Near the end of a helix in a HicB family protein from Comamonadaceae sits an arginine, its long, positively charged side chain offering a binder both a surface to lean on and a partner for salt bridges. Leucines, an isoleucine and a second arginine line the same helix. This protein was the target, and a 92-residue helical minibinder was the starting point.

Target sequence: MDDEDRYTRITLRIPKDLHQVLTTAAERTSKSLNAEIIGRLQASVPDDTESAALEVLPEGSALRHDLQSSIAQLHKLRNEKAILELRMYLSARTDTPMHDLRSTTARLEILRHEIALCEQSIQQFKLEALANYGPGSVPKHEADAKARKPKP

Starting binder sequence: SLFDEMAKIAKSNNPAALREVKELLKEIKEDAGAFAGDPEAAEEMEAAIEKLIEVLDEVEESGDETRRQSRKITNIFKKLKEIDEELEEEEE

The predicted pose of the binder on its target:
Amino acid sequence: MDDEDRYTRITLRIPKDLHQVLTTAAERTSKSLNAEIIGRLQASVPDDTESAALEVLPEGSALRHDLQSSIAQLHKLRNEKAILELRMYLSARTDTPMHDLRSTTARLEILRHEIALCEQSIQQFKLEALANYGPGSVPKHEADAKARKPKP
Amino acid sequence: SLFDEMAKIAKSNNPAALREVKELLKEIKEDAGAFAGDPEAAEEMEAAIEKLIEVLDEVEESGDETRRQSRKITNIFKKLKEIDEELEEEEE
Repeated sequence: MDDEDRYTRITLRIPKDLHQVLTTAAERTSKSLNAEIIGRLQASVPDDTESAALEVLPEGSALRHDLQSSIAQLHKLRNEKAILELRMYLSARTDTPMHDLRSTTARLEILRHEIALCEQSIQQFKLEALANYGPGSVPKHEADAKARKPKP
Repeated sequence: SLFDEMAKIAKSNNPAALREVKELLKEIKEDAGAFAGDPEAAEEMEAAIEKLIEVLDEVEESGDETRRQSRKITNIFKKLKEIDEELEEEEE
């Protein structure tokens, strides 16, 4: 009854071998079969909590803008890091010395730090978004505002 | 793999990343013998890279990647990966 708003029922037909694997995994960790399946489905969704956090945030809000900007920055940093790593790999594979090896190595170290900071900021924004606007939450600002609305 | 990583970057919808991938592809094309086990495979790699750069140029000019272009990009990177993996098996 109190769980009906959080769950939708579906019926699936799955191979017996897969059912056995999932049942065994659930028992090993003291979970229900349903919990094991849900956990694996959540892990397989291409969007993690980032997409969920963005979807719950109001359009035009500062928090939505900050989260979107940080995600874009993270992708940019990861792409730059991957490119530099690929250049070093190609240099080694083709026996072609990099004339800018020192600057590339220094940039990679900076990128590792910048990526970690960006990931930390994103995680903080995600937690705030889901805590205040996520499924089953009571919007903190709206709840406070409504509770304080004056009675004429 | 090398080409799998490049394909991910090429799909990032980031113009600077597309330019960097194109530069990497040009470098690979200039030294295709290091990535292909024989001259015929190297020629196939060079031709595939030229076609891939052409598609990436189109994406960069339009600022958007169409479904047809995305499929072409994926298929060409797959071909490049196959050529590259055949060489790695021979070296071991």

All structures and binding outcomes described here were predicted by computer, and none was measured. A script chose the swaps and applied each set to the best binder so far, called the working design.

At the start, the binder's first two helices lay along the target's Ala82, Ile83, Leu86 and Leu90. The loop after the second helix met that distinctive target arginine, Arg93, as did two acidic residues from the fourth helix.

The first variant, Glu20Asn/Lys79Gln, was predicted to bind worse than the starting design. In the binder's second helix, Glu20 had rested on the target's Ile83 and formed a salt bridge with its Arg87, while the binder's Lys79, in the fourth helix, had no stable contact. The variant could not be placed reliably on the target. Losing the salt bridge may have contributed, but the two swaps could not be judged separately.

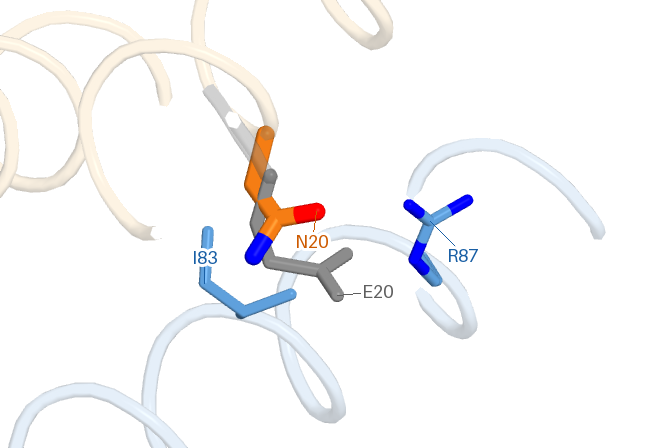
Glu20Asn beside the target's Ile83 and Arg87, with the old side chain in gray, the new one in orange and target residues in blue. Only one of the repeated predictions is pictured each time, with dashes for its possible hydrogen bonds; the text follows the consensus of the predictions, so the two can differ.

Ile9Leu/Glu27His/Leu87Tyr was predicted to bind better and became the working design. In the first helix, Leu9 kept isoleucine's contacts with the target's Ala82 and Ile83 and also reached Asn79. In the second, His27 gave up a salt bridge to the target's Arg87 for a hydrogen bond to Thr94 and packing against Thr96 and Met98. The binder's position 87 only grazed target Arg93 before and after. The wider footprint plausibly explained the gain, though no single swap could be credited.

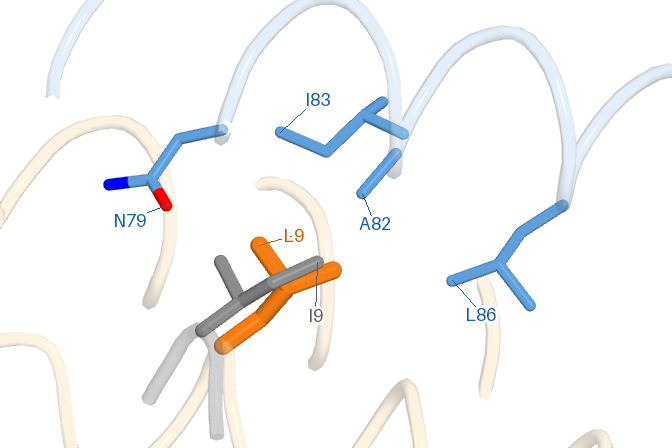
Ile9Leu with the target's Asn79, Ala82, Ile83 and Leu86.

Next came Ile28Val/Phe35Ile, which was computed to be unfavorable. Ile28, in the binder's second helix, had touched the target's Leu90, and Phe35, in the following loop, had spread across the target's Leu90, Arg93 and Thr94. No trustworthy complex emerged. Both replacements were smaller, so together they may have left this patch poorly covered.

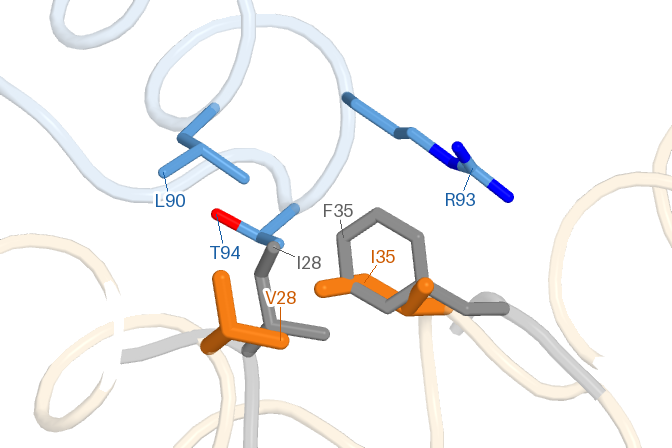
Phe35Ile and Ile28Val near the target's Leu90, Arg93 and Thr94.

Glu20Asp/Phe35Glu was predicted to diminish binding sharply, and its position on the target was uncertain. Aspartate kept the binder's charge at position 20 but shortened its reach toward the target's Arg87. Glutamate at 35 might seem a natural partner for target Arg93, yet it put a charge where a ring had covered Leu90. Burying a charge against a leucine is costly, which could account for some of the loss.

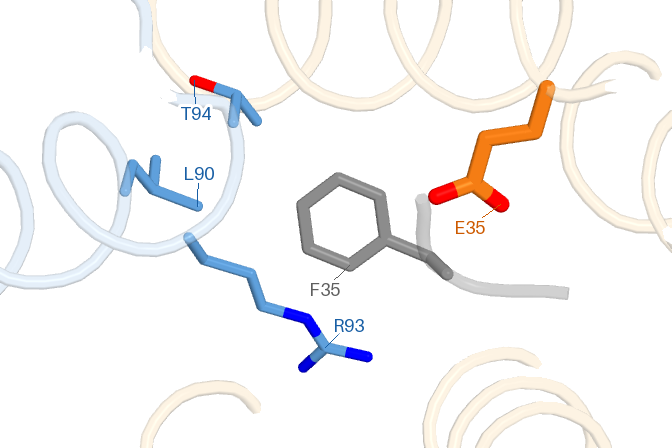
Phe35Glu, overlaid on the earlier design's pose, with the target's Leu90, Arg93 and Thr94.

With Leu9Lys/Asn14Gln/Asp31Gln, the design was predicted to bind far worse. Leu9 had nestled against the target's Asn79, Ala82 and Ile83. Of the two binder loop residues, Asn14 had only brushed target Asn79, and Asp31 had leaned on target Thr94. There was no dependable structure to inspect, but a charged lysine on a mostly nonpolar patch was one reasonable suspect.

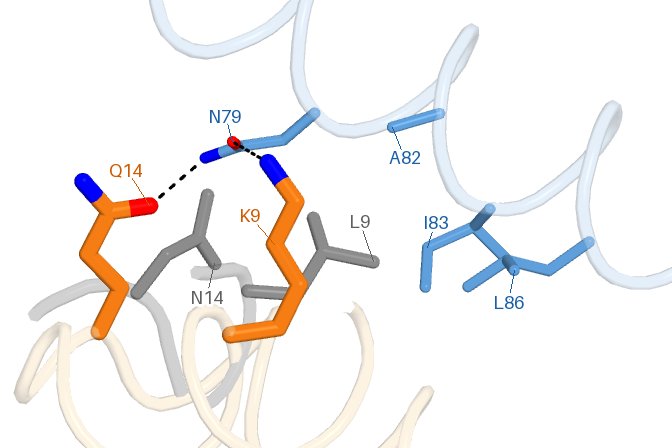
Leu9Lys and Asn14Gln alongside the target's Asn79, Ala82, Ile83 and Leu86.

Ile28Val/Asp31Ile was computed to be strongly unfavorable. The original residues had contacted the target's Leu90 and Thr94, respectively, and the variant found no convincing binding arrangement. Isoleucine branches close to the backbone and has no side-chain hydrogen bonds to offer, so it may have suited the loop at 31 poorly, although its effect was not isolated.

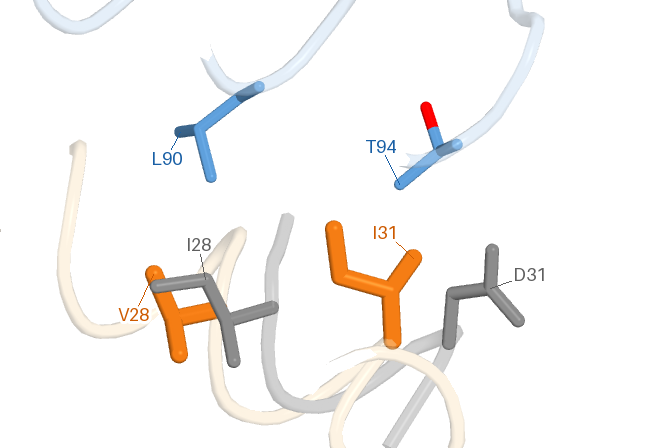
Asp31Ile and Ile28Val with the target's Leu90 and Thr94.

Ser12Leu/His27Tyr left predicted binding about the same, and the working design stayed as it was. In the loop after the first helix, Leu12 replaced serine's hydrogen bond to the target's Asn79 with simple packing. Tyr27 kept the hydrogen bond to target Thr94, added one to the backbone of Thr96 and touched Leu90, but lost histidine's packing on Thr96 and Met98. The binder's Leu24 also parted from target Arg87. Gains and losses seemed to cancel.

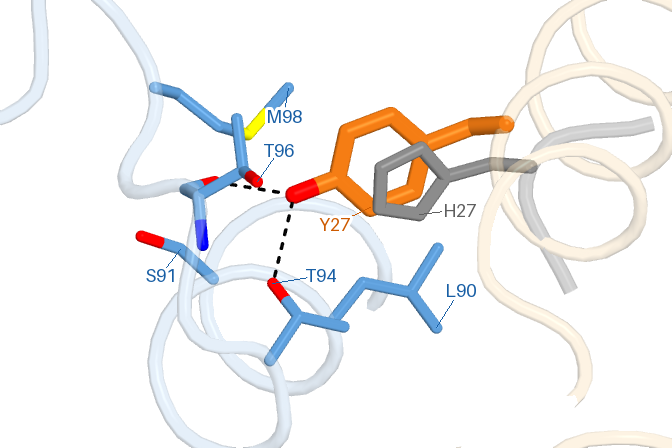
His27Tyr among the target's Leu90, Ser91, Thr94, Thr96 and Met98.

The pair Leu9Met/Phe35Tyr was predicted to bind much worse. Both swaps were chemically mild: a more flexible chain where leucine had met the target's Ala82 and Ile83, and an added hydroxyl on the ring that had met its Leu90, Arg93 and Thr94. With no reliable model of the complex, contacts could not explain the size of the drop.

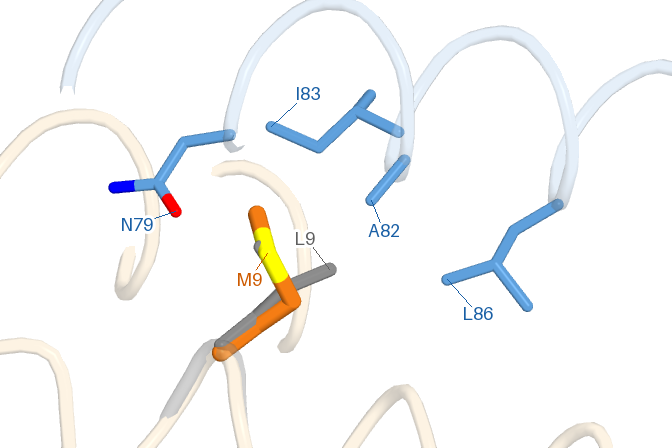
Leu9Met, superimposed on the earlier design's pose, with the target's Asn79, Ala82, Ile83 and Leu86.

Ser12Gln/Asp31His was predicted to boost binding greatly, and both swaps were carried forward. Gln12 preserved the hydrogen bond to the target's Asn79. Where aspartate had touched only target Thr94, His31 lay against both Thr94 and Thr96 and hydrogen-bonded to the latter. The binder's nearby His27 also gained packing on Thr94 and a hydrogen bond to the Thr96 backbone. Histidine combines a flat face with polar nitrogens, a likely match for threonines, although glutamine may have helped too.

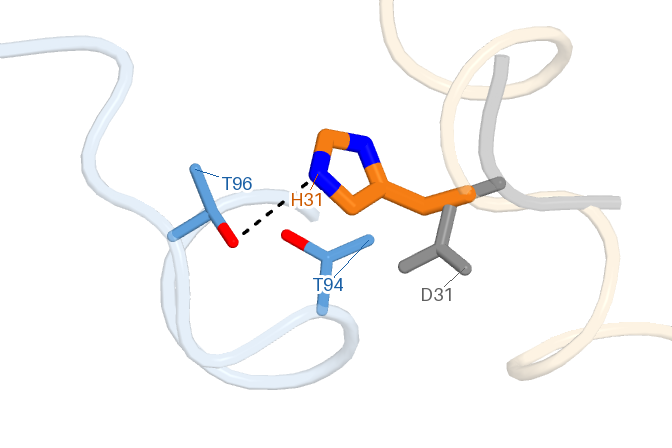
Asp31His next to the target's Thr94 and Thr96.

Leu2Ala/Ala17Leu was computed to be favorable and gave the new working design. At the start of the first helix, Ala2 still touched the target's Tyr89 but no longer its Leu90. In the second helix, Leu17 reached target Asn79, where alanine had made no lasting contact, and the binder's His27 now also touched Leu90. The added packing apparently outweighed what was trimmed away.

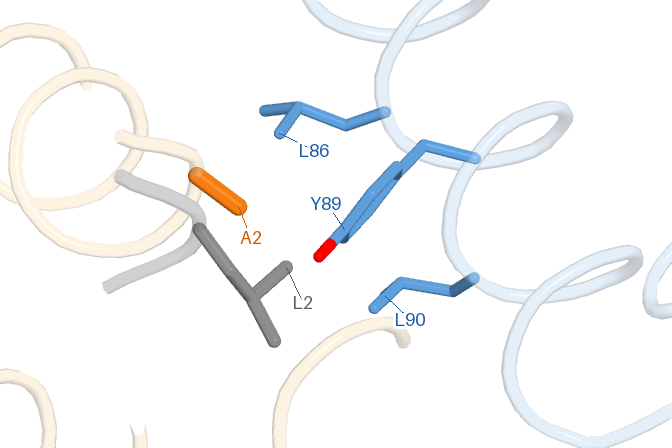
Leu2Ala near the target's Leu86, Tyr89 and Leu90.

The next variant, Leu9Phe/Leu24Val, was predicted to bind far worse. From the middle of the second helix, Leu24 had spanned the target's Leu86, Arg87, Leu90 and Met98, whereas valine reached only Leu90. Phe9, despite its bulk, lost target Asn79, and the binder's His27 slipped off Leu90. New packing between binder Glu88 and target Arg93 evidently did not make up for a thinner center.

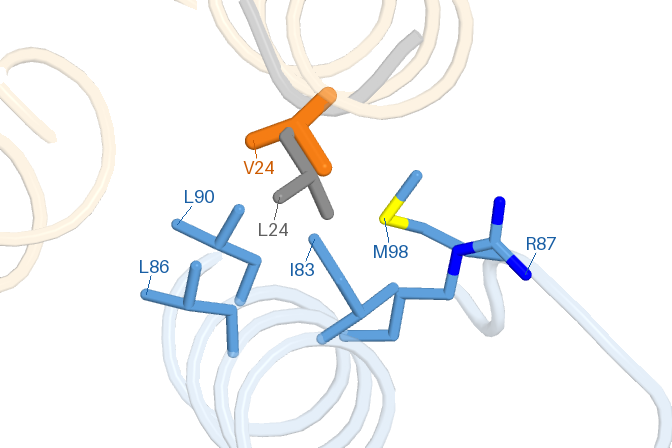
Leu24Val with the target's Ile83, Leu86, Arg87, Leu90 and Met98.

Ile28Val/Glu88Leu was computed to be roughly neutral and was not kept. Val28 still touched the target's Leu90, now joined by the binder's Met6. In the fourth helix, Leu88 traded a salt bridge with target Arg93 for packing against it. Valine's acceptance here suggested that its earlier partners, Phe35Ile and Asp31Ile, had done the damage, though the working design had since changed.

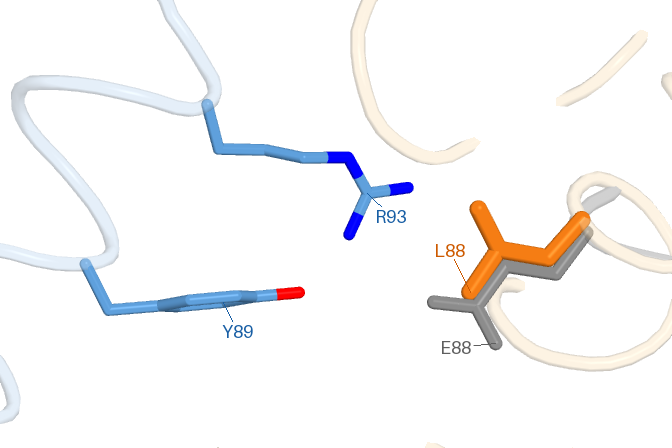
Glu88Leu beside the target's Tyr89 and Arg93.

Leu9Gln/Asp84Pro was predicted to diminish binding. Gln9 hydrogen-bonded to the target's Asn79 but lost Ala82, and the binder's Gln12 lost its own bond to Asn79. In the fourth helix, Pro84 made no stable contact, and the salt bridges from both Asp84 and Glu88 to target Arg93 disappeared, perhaps because proline distorts helices. The binder's His27 also lost its bond to the target's Thr96 backbone.

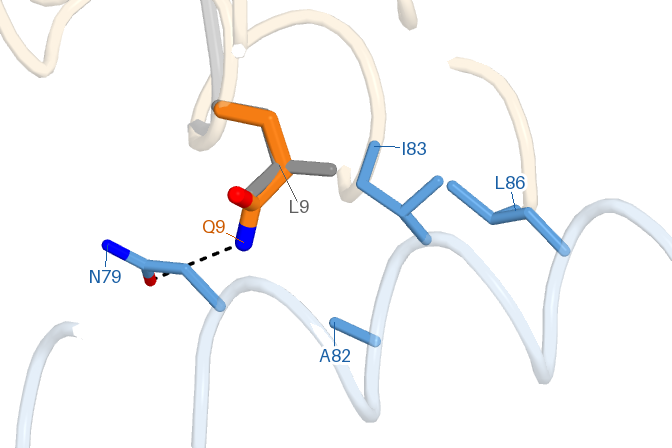
Leu9Gln with the target's Asn79, Ala82, Ile83 and Leu86.

For Leu17Met/Glu88Trp, predicted binding was essentially unchanged, and neither swap was adopted. Met17 kept contact with the target's Asn79 and added Ile83, while Trp88 lay against target Arg93 in place of the salt bridge. Once again, packing appeared able to substitute for charge at binder position 88.

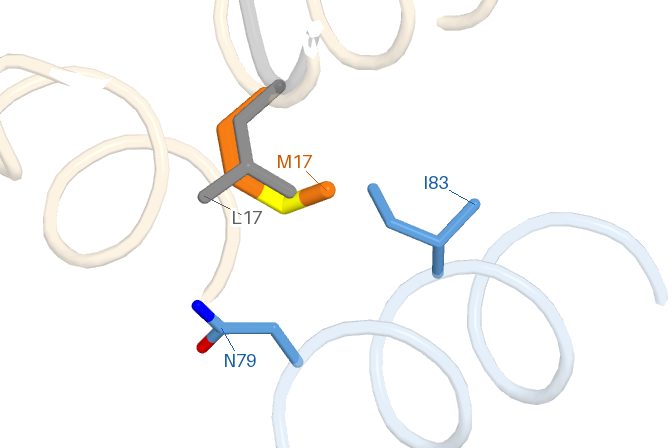
Leu17Met near the target's Asn79 and Ile83.

Glu20Asn/Asp57Asn was predicted to bind about as well as the working design, which stayed in place. Asn20 still rested on the target's Ile83 and held Arg87 through a hydrogen bond instead of a salt bridge. Position 57, in the binder's third helix, made no consistent target contact with either side chain.

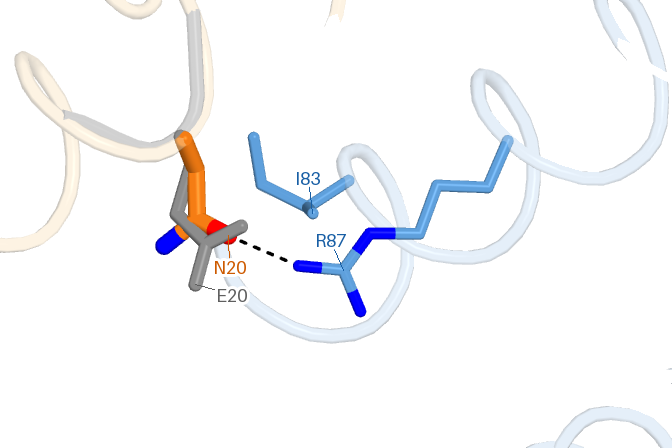
Glu20Asn with the target's Ile83 and Arg87.

The related Glu20Asn/Asp57Ser was also computed to be neutral and was set aside. Asn20 made the same contacts, and Ser57 did not engage the target. The charge at binder position 20 thus looked dispensable at this stage. The first variant's decline may have reflected Lys79Gln, or a starting interface with less to spare.

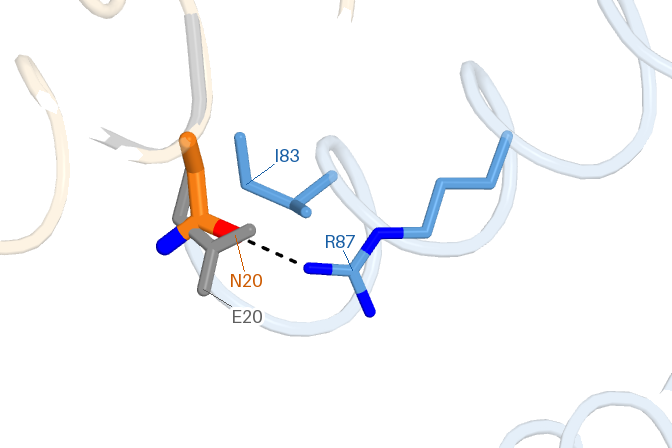
The target's Ile83 and Arg87 around the binder's Glu20Asn swap.

Leu9Val/Phe35Trp/Asp84Gln was computed to be highly unfavorable. Val9 retained only the target's Ile83. Trp35 gained target Tyr89 but lost Thr94, as did the binder's neighboring Ala34. Gln84 merely skimmed the target's Tyr89 and Arg93, with no salt bridge. Although binder Gln12 gained packing on target Asn79, contacts thinned at both ends of the interface, and any of the three swaps could have been responsible.

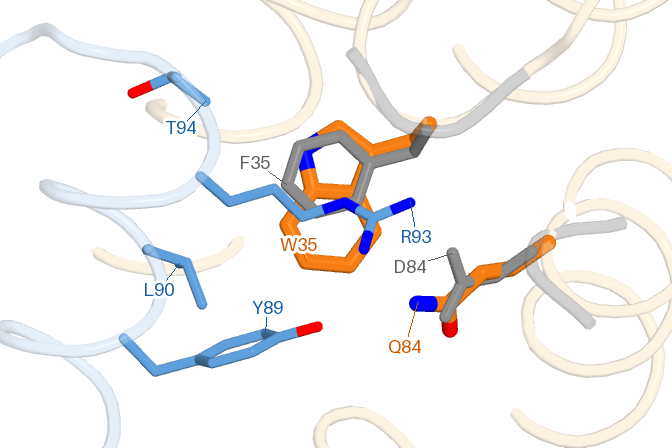
Phe35Trp and Asp84Gln with the target's Tyr89, Leu90, Arg93 and Thr94.

The best design overall therefore carried Leu2Ala/Ile9Leu/Ser12Gln/Ala17Leu/Glu27His/Asp31His/Leu87Tyr. It was predicted to bind far better than the starting design, and its interface was modelled with confidence.

Final binder sequence: SAFDEMAKLAKQNNPALLREVKELLKHIKEHAGAFAGDPEAAEEMEAAIEKLIEVLDEVEESGDETRRQSRKITNIFKKLKEIDEEYEEEEE

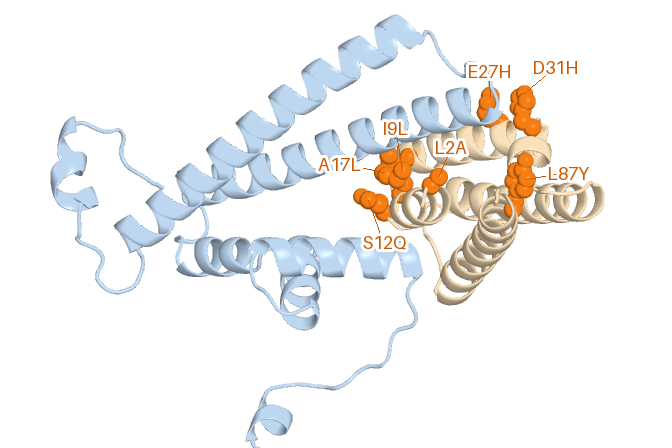
The whole final complex, with the target in pale blue, the binder in pale orange and side chains that differ from the start as orange spheres.

Taken together, the predictions favored a hydrophobic center with polar contacts around it. In the center, the binder's Leu9 and Leu24 covered the target helix from Asn79 to Leu90, and its Phe35 covered the target's Leu90, Arg93 and Thr94. At one edge, binder histidines at 27 and 31 both packed against and hydrogen-bonded to the target's Thr94 and Thr96. At the other, the binder's Gln12 and Leu17 supplied a hydrogen bond and packing for target Asn79. For the target's arginines, the favored designs kept an acidic Asp84 facing Arg93, while binder position 88 could offer that residue either charge or bulk, and position 20 could meet Arg87 with a salt bridge or, in the improved design, a hydrogen bond.

The predictions argued against replacing the binder's Leu9 or Phe35, even with similar residues, and against shrinking Leu24, putting isoleucine or glutamine at 31, or giving up Asp84. Each of those swaps came with others, so the case was strongest at positions 9 and 35, where every variant that departed from leucine or phenylalanine was predicted to bind worse.